# Mutating a nanobody against a YlxR family protein

The target was a YlxR family protein from a Deltaproteobacteria bacterium.

Target sequence: MRRPNDKPQRTCIGCMGRDSKEHMMRIAANGDTLMLDEEGRMPGRGAYLHYHNRCITSFSHNKARELRSLKRKISPDERRKLAEMIHAWLASSAALE

Starting nanobody, numbered sequentially along the chain: QVQLVESGGGLVQSGDSLRLSCTASGRLSGIFFVGWYRQAPGKRRELVADITIRRPNKYADSVKGRFTISRDNTKDTVYLQMNSLKPEDTAVYYCNADYPSTYQEYWGKGTQVTVSS

Predicted complex (target, then binder):
């Protein structure tokens, strides 16, 4: 039985801890490219990552060639590039505050 | 680099209030995450409350309704207002912040909060 007001839980792809989706960034595929889903509106499966440098760094340095939550392959270069994109987005978002 | 300094801890009685402050030596306006963690003796460090850009503030279930996190960027300071304190809130409280520009996480040295019954 679902509890009222419970938010869907997901596993962070950085620290592997579980948390509510609302506390994490969503990553989704646009064709062959992984990207940050800023508005949460991209179709398909999502991968989730905490708003923490330690989680972003763990994701970026992970050697696994598969991203299980999206059921797709991912190279070390793709991990690094995605982490750089995330940091750029966080920097521009923090500057607007 | 950035230093975080906590203050406002102390010994209080059950039901009392305290306000913790965390002041950054750098600017808070550049962060994407800032939060309070606590660690009681023999326990793991746990998140108490945080402010994350573009997301609602987060609170641990054990403190919801009693604690409020806030920040003042003009003073580069984050606050934790702790009301209706219980002995279970006894812990060292740590401030933590993440900046996108450094890829680093920063921690304060902590401030002790002790709540007697």
């Amino acid at each position: 039985m679902r509890r009222p007001n419970d938010k869907p839980q997901r596993t962070c792809i950085g620290c592997m801890g579980r948390d509510s989706k609302e506390h994490m960034m969503r990553i989704a595929a646009n064709g062959d490219t992984l990207m940050l889903d800023e508005e949460g509106r991209m179709p398909g499966r999502g991968a989730y990552l905490h708003y923490h440098n330690r989680c972003i760094t763990s994701f970026s340095h992970n050697k696994a060639r598969e991203l299980r939550s999206l059921k797709r392959k991912i190279s070390p270069d793709e991990r690094r590039k995605l982490a750089e994109m995330i940091h750029a987005w966080l920097a521009s978002s923090a500057a607007l505050e | 680099q950035v230093q975080l300094v906590e203050s406002g801890g102390g010994l209080v009685q059950s039901g009392d209030s305290l306000r913790l402050s965390c002041t950054a030596s750098g600017r808070l306006s550049g962060i994407f995450f800032v939060g309070w963690y606590r660690q009681a003796p023999g326990k793991r460090r746990e998140l108490v409350a945080d402010i994350t850009i573009r997301r609602p503030n987060k609170y641990a279930d054990s403190v919801k309704g009693r604690f409020t996190i806030s920040r003042d960027n003009t003073k580069d300071t984050v606050y934790l207002q702790m009301n209706s304190l219980k002995p279970e809130d006894t812990a060292v409280y740590y401030c933590n912040a993440d900046y996108p520009s450094t890829y680093q996480e920063y921690w304060g040295k902590g401030t002790q909060v002790t709540v007697s019954s």

Every structure and binding effect described here was predicted by computation, and none was measured.

1. The first mutant had glutamine in place of the binder's Phe32, in CDR1, and leucine in place of Gln104, in CDR3. It came out behind in the prediction. Phe32 had rested against the target's Tyr51, His52, Asn53 and Leu90. Glutamine hydrogen-bonded to Asn53 and the Tyr51 backbone but packed only against Leu90, while Leu104 preserved a backbone bond to Asn53. Losing the ring may have been costly, though neither mutation was tested alone.

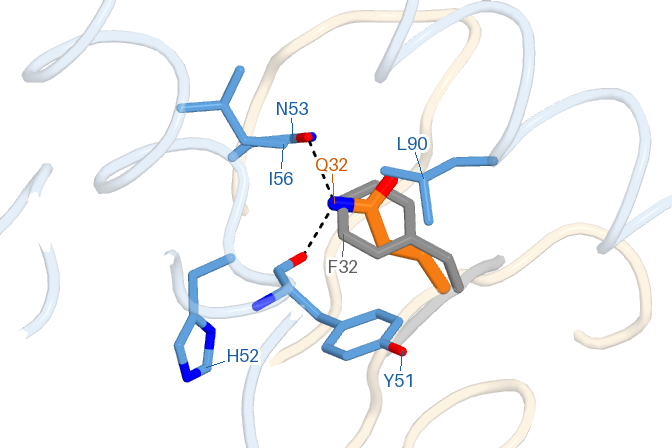
Glutamine in place of Phe32 near the target's Tyr51, His52, Asn53 and Leu90, with old side chains gray, new ones orange and target residues blue. Throughout, dashed lines are the polar contacts of just the one model drawn; the text follows the consensus of the predictions, so the two can differ.

2. Histidine in place of the binder's Phe32 left the prediction about level. It made the same hydrogen bonds as glutamine while still lying against the target's Tyr51 as well as Leu90. A small polar ring apparently could stand in for phenylalanine, but the starting design remained the current lead.

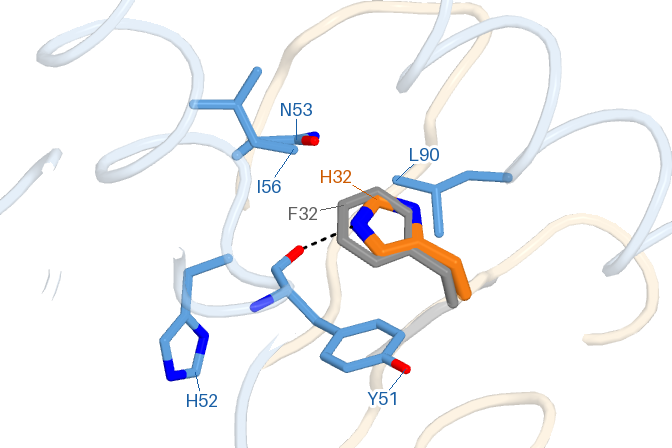
Histidine in place of Phe32, with the target's Tyr51, His52, Asn53 and Leu90.

3. Next came histidine in place of the binder's Arg55, glutamine in place of Pro100 and isoleucine in place of Tyr103. The result was a predicted loss. In CDR2, His55 lacked arginine's hydrogen bonds to the target's Tyr51 and Glu22 backbone. Gln100 added bonds to the target backbone at Leu90 and Ser93, and Ile103 stayed against His87. Elsewhere, the binder's Arg54 lost its salt bridge to the target's Glu39, so new contacts came at the expense of established ones.

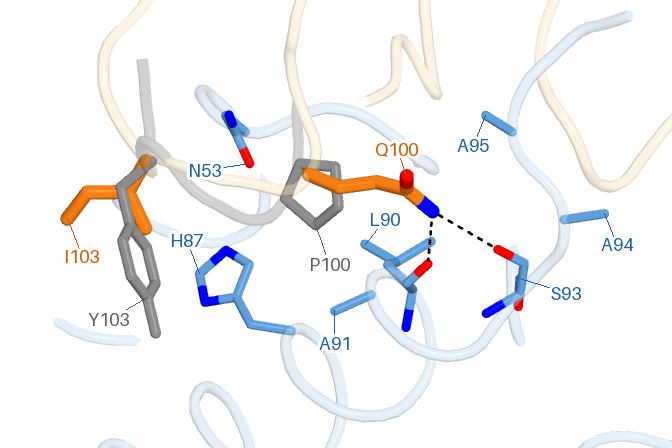
Glutamine in place of Pro100 and isoleucine in place of Tyr103, near the target's His87, Leu90 and Ala91.

4. With tyrosine in place of both Asp98 and Pro100, and tryptophan in place of Glu105, the binder came out far behind in the prediction. No reliable binding mode emerged. Asp98 had hydrogen-bonded to the target's His52, Pro100 had sat against Leu90 and Ala91, and Glu105 had paired with the target's Arg54. The aromatic replacements plausibly crowded CDR3 while removing useful acidic groups.

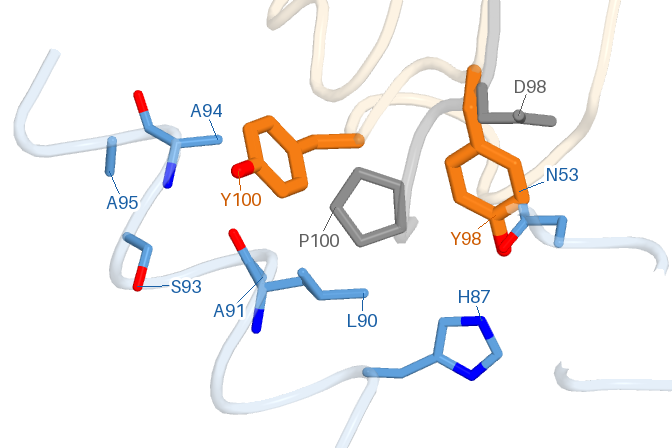
Tyrosine in place of Asp98 and Pro100, overlaid on the earlier pose near the target's Asn53, Leu90 and Ala91.

5. Aspartate in place of the binder's Gly30, tyrosine in place of Phe32 and arginine in place of Tyr103 gave a predicted loss. Position 30 still only grazed the target's Ala94, Tyr32 kept most of the original packing, and Arg103 gained a salt bridge to the target's Glu84. However, the binder's Asp98 lost its bond to His52, Ile53 left Leu90 and Arg54 left Glu39. Those changes may have outweighed the new charge pair.

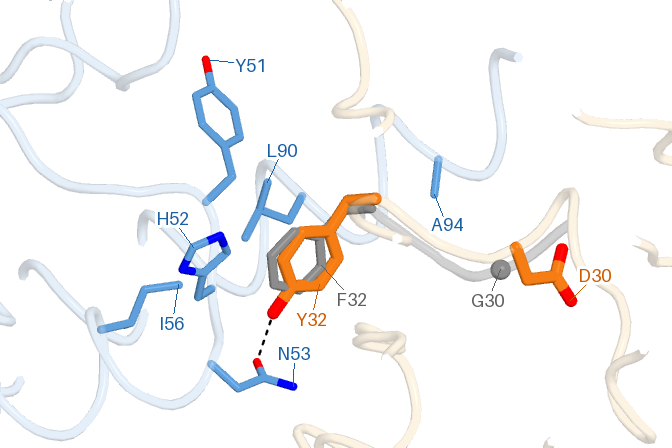
Tyrosine in place of Phe32 and aspartate in place of Gly30, with the target's Tyr51, Leu90 and Ala94.

6. A mutant with methionine in place of the binder's Arg54, in CDR2, fell behind in the prediction. Methionine kept the packing against the target's Trp89 and reached Tyr51, but could not form the salt bridge to Glu39. Neighbouring contacts also slipped. Arginine probably suited this site by offering both a long hydrocarbon stem and a positive tip.

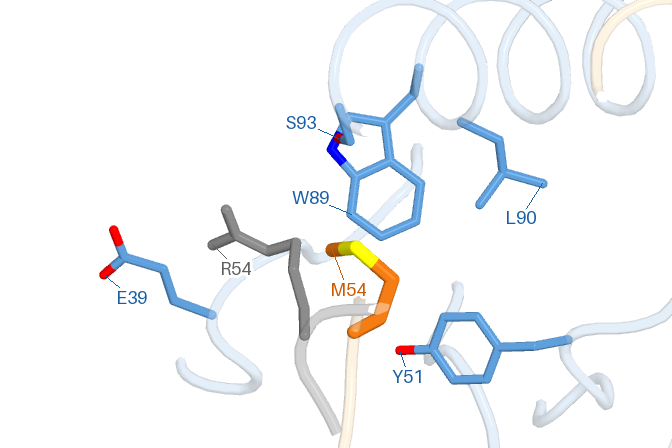
Methionine in place of the binder's Arg54, with the target's Glu39, Tyr51 and Trp89.

7. Tryptophan in place of the binder's Asn96, at the base of CDR3, brought a large predicted loss. Asparagine had only brushed the target's His52 and Arg54, yet the mutant could not be placed with confidence. Perhaps there was no room for so large a ring, or it disturbed the loop.

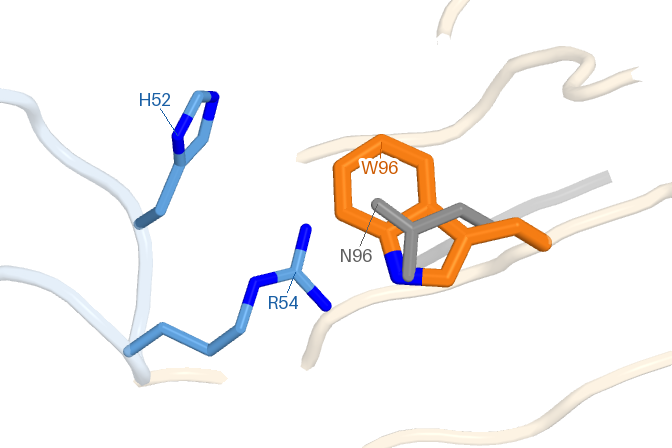
Tryptophan in place of Asn96, with the target's His52 and Arg54.

8. The combination of isoleucine in place of Phe32 and proline in place of Phe33 put the binder behind in the prediction. Ile32 abandoned the patch around the target's Tyr51 and touched Ala94 instead. Pro33 met Tyr51 and His52, but the binder's Asp98 lost its hold on His52. A branched side chain and a backbone-constraining proline seemed poor substitutes for the neighbouring aromatic rings.

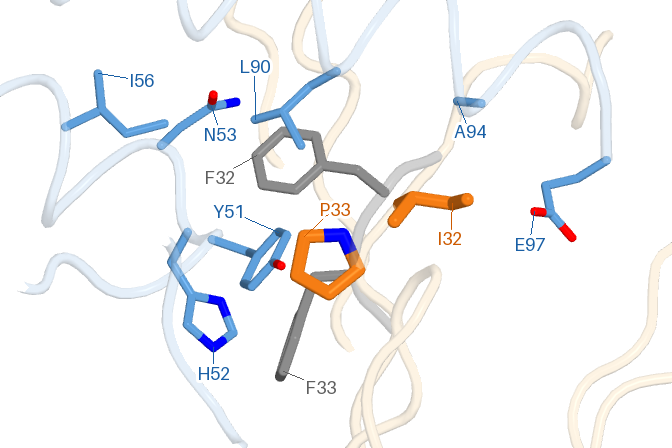
Isoleucine in place of Phe32 and proline in place of Phe33, with the target's Tyr51, His52 and Ala94.

9. This mutant carried alanine in place of the binder's Phe32, histidine in place of Phe33 and leucine in place of Asp98. The predicted loss was large, with no dependable model of the complex. Each original residue had touched the target's His52, so stripping away packing and hydrogen bonding together probably undermined a central anchor.

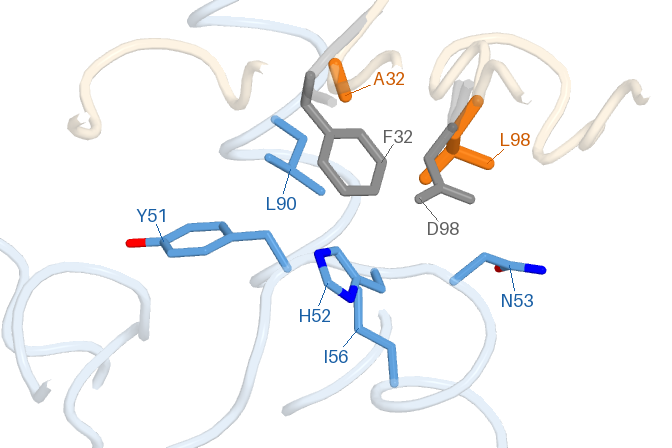
Alanine in place of Phe32 and leucine in place of Asp98, with the target's Tyr51, His52 and Asn53.

10. Isoleucine in place of the binder's Lys58, in CDR2, produced a predicted gain and became the current lead. Lysine had formed a salt bridge with the target's Asp19 and leaned on His23, whereas isoleucine kept only the His23 contact. The contacts alone did not explain the gain. Possibly the salt bridge was worth little in water, and a less flexible, nonpolar side chain suited the histidine ring.

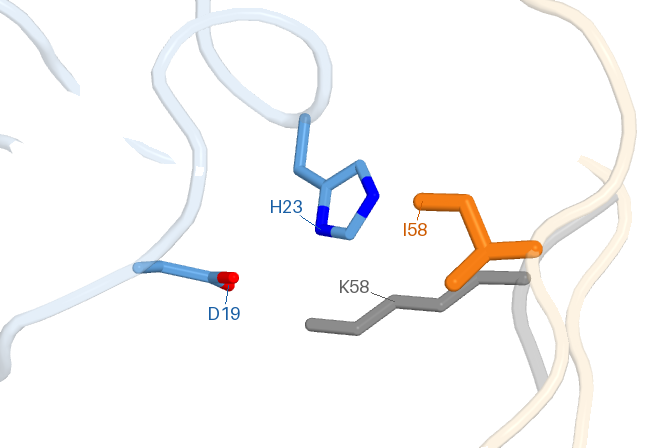
Isoleucine in place of Lys58, with the target's Asp19 and His23.

11. On that new background, the binder received leucine in place of Ile31, proline in place of Ile53 and glutamate in place of Asp98. It came out far behind in the prediction. The pose shifted, and Leu31 made no lasting contact where isoleucine had skimmed the target's Ala94. Pro53 gave up the target's Leu90 and Ser93 for Glu97, while Glu98 preserved the hydrogen bonds to His52 and the Asn53 backbone. Proline in CDR2 was therefore a reasonable suspect, though it was not isolated.

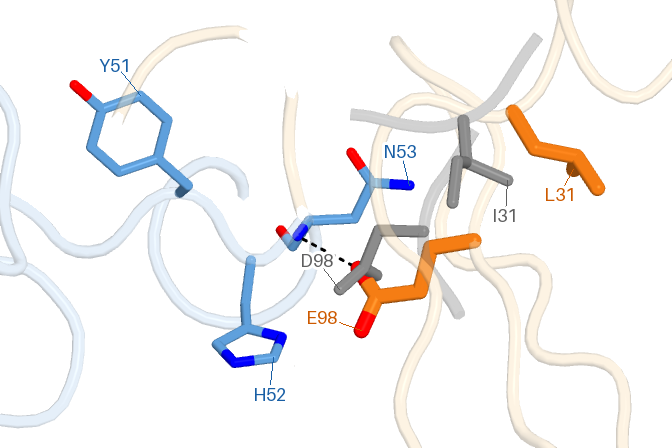
Glutamate in place of Asp98 and leucine in place of Ile31, with the target's Tyr51, His52 and Asn53.

12. Lysine in place of the binder's Arg55, threonine in place of Asp98 and valine in place of Pro100 led to a large predicted loss. The old residues had touched the target's Tyr51, His52 and Leu90, among others, and no trustworthy pose remained. Every mutant without an acid at position 98 had now ended this way, though each carried other mutations too.

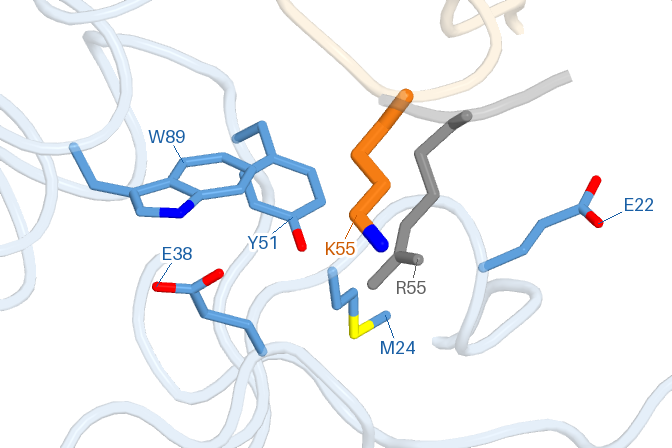
Lysine in place of Arg55, with the target's Glu22, Glu38, Tyr51 and Trp89.

13. The binder was then given histidine in place of Phe32, glutamate in place of Asp98 and arginine in place of Tyr103. This mutant came out ahead in the prediction and took over as the current lead. His32 bonded to the target's Tyr51 backbone while packing on Tyr51 and Leu90. The longer Glu98 kept aspartate's hydrogen bonds and reached the target's Arg54, and Arg103 added a hydrogen bond to its packing on His87. Each mutation had appeared earlier without a gain, suggesting that their value depended on their company.

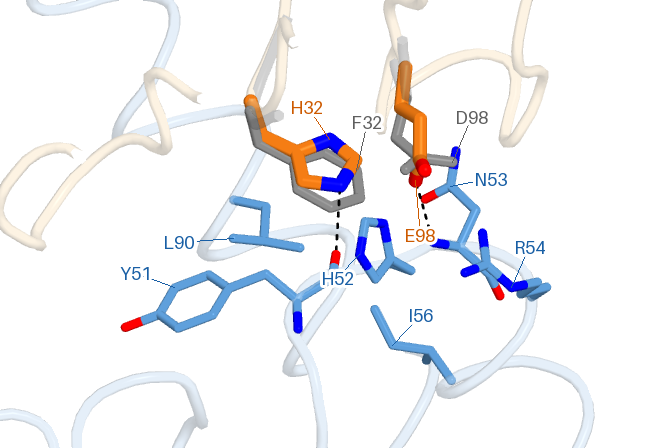
Histidine in place of Phe32 and glutamate in place of Asp98, with the target's Tyr51, His52, Asn53 and Arg54.

14. For leucine in place of the binder's Phe33 and threonine in place of Ile53, the outcome was a predicted loss. Leu33 still touched the target's His52 and added Tyr51. Thr53 traded packing on the target's Leu90, Ser93 and Ala94 for hydrogen bonds to Ser93 and Glu97, and the binder's Arg103 lost its bond to His87. As with proline earlier, leaving this helical surface may have been costly.

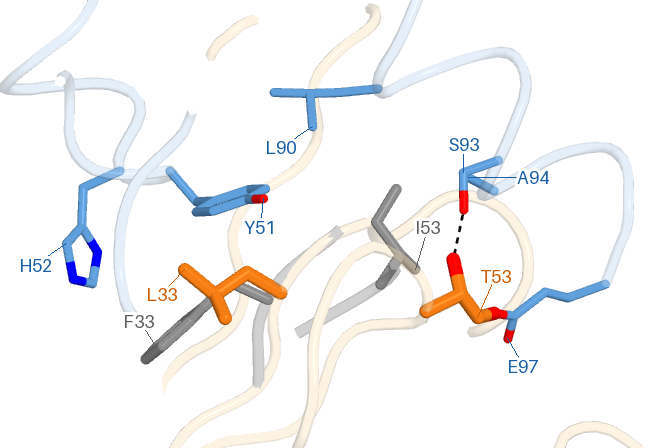
Threonine in place of Ile53 and leucine in place of Phe33, with the target's His52, Leu90, Ser93 and Glu97.

15. Alanine in place of the binder's Pro100, with aspartate in place of Glu105, yielded a predicted gain, and both passed into the current lead. Ala100 kept proline's contacts with the target's Leu90 and Ala91 and added His87. Glu105 had by then been only weakly touching the target's Arg54, whereas Asp105 hydrogen-bonded to Asn53, although the binder's Gln104 lost its backbone bond there. Smaller side chains may have let CDR3 settle more closely.

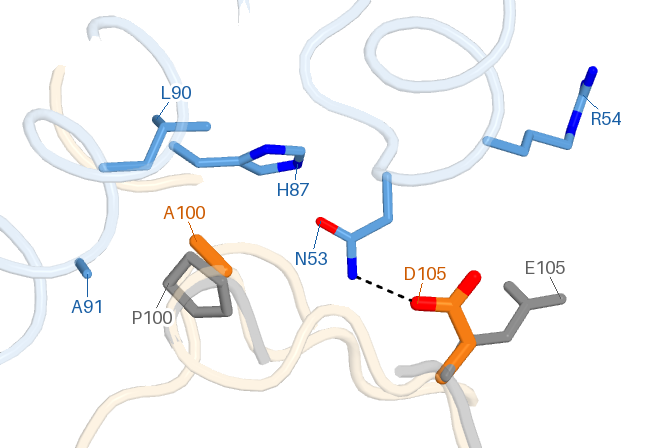
Alanine in place of Pro100 and aspartate in place of Glu105, with the target's Asn53, His87, Leu90 and Ala91.

16. With alanine in place of the binder's Phe33, the mutant came out behind in the prediction. Alanine no longer held the target's His52, and the neighbouring His32 lost its packing against Tyr51. The phenyl ring thus seemed both to cover His52 and to support its neighbour.

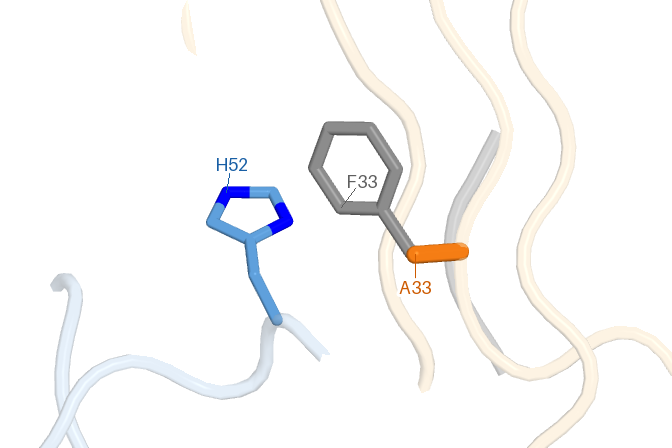
Alanine in place of Phe33, with the target's His52.

The best design overall was mutant 15, which came out far ahead of the start in the prediction, with a confidently modelled interface. It carried His32, Ile58, Glu98, Ala100, Arg103 and Asp105.

Final sequence: QVQLVESGGGLVQSGDSLRLSCTASGRLSGIHFVGWYRQAPGKRRELVADITIRRPNIYADSVKGRFTISRDNTKDTVYLQMNSLKPEDTAVYYCNAEYASTRQDYWGKGTQVTVSS

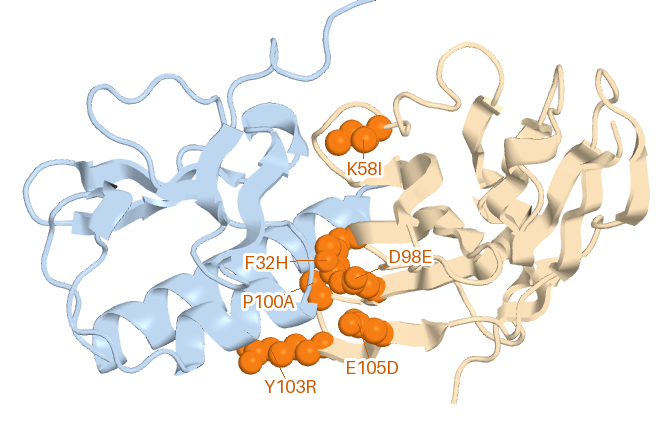
The final complex, with the target pale blue, the binder pale orange and side chains that differ from the start as orange spheres.

The predictions favored a binder that gripped the target's Tyr51, His52 and Asn53. That meant a ring at binder position 32, phenylalanine at 33, an acid at 98 bonding to His52 and, in the best design, aspartate at 105 bonding to Asn53. Along the target helix from His87 to Ala94, they favored isoleucine at binder position 53, a small residue at 100 and, in the right company, arginine at 103. Arginines at binder positions 54 and 55 covered the target's Trp89 and Tyr51, the former pairing with Glu38 in the final model. Isoleucine at binder position 58 suited the target's His23.

The predictions argued against bulk at binder position 96 and against removing the charge at 54 or the ring at 33. Less certainly, since these mutations came in combinations, they disfavored losing the acid at 98, putting large residues at 100, and placing proline or threonine at 53.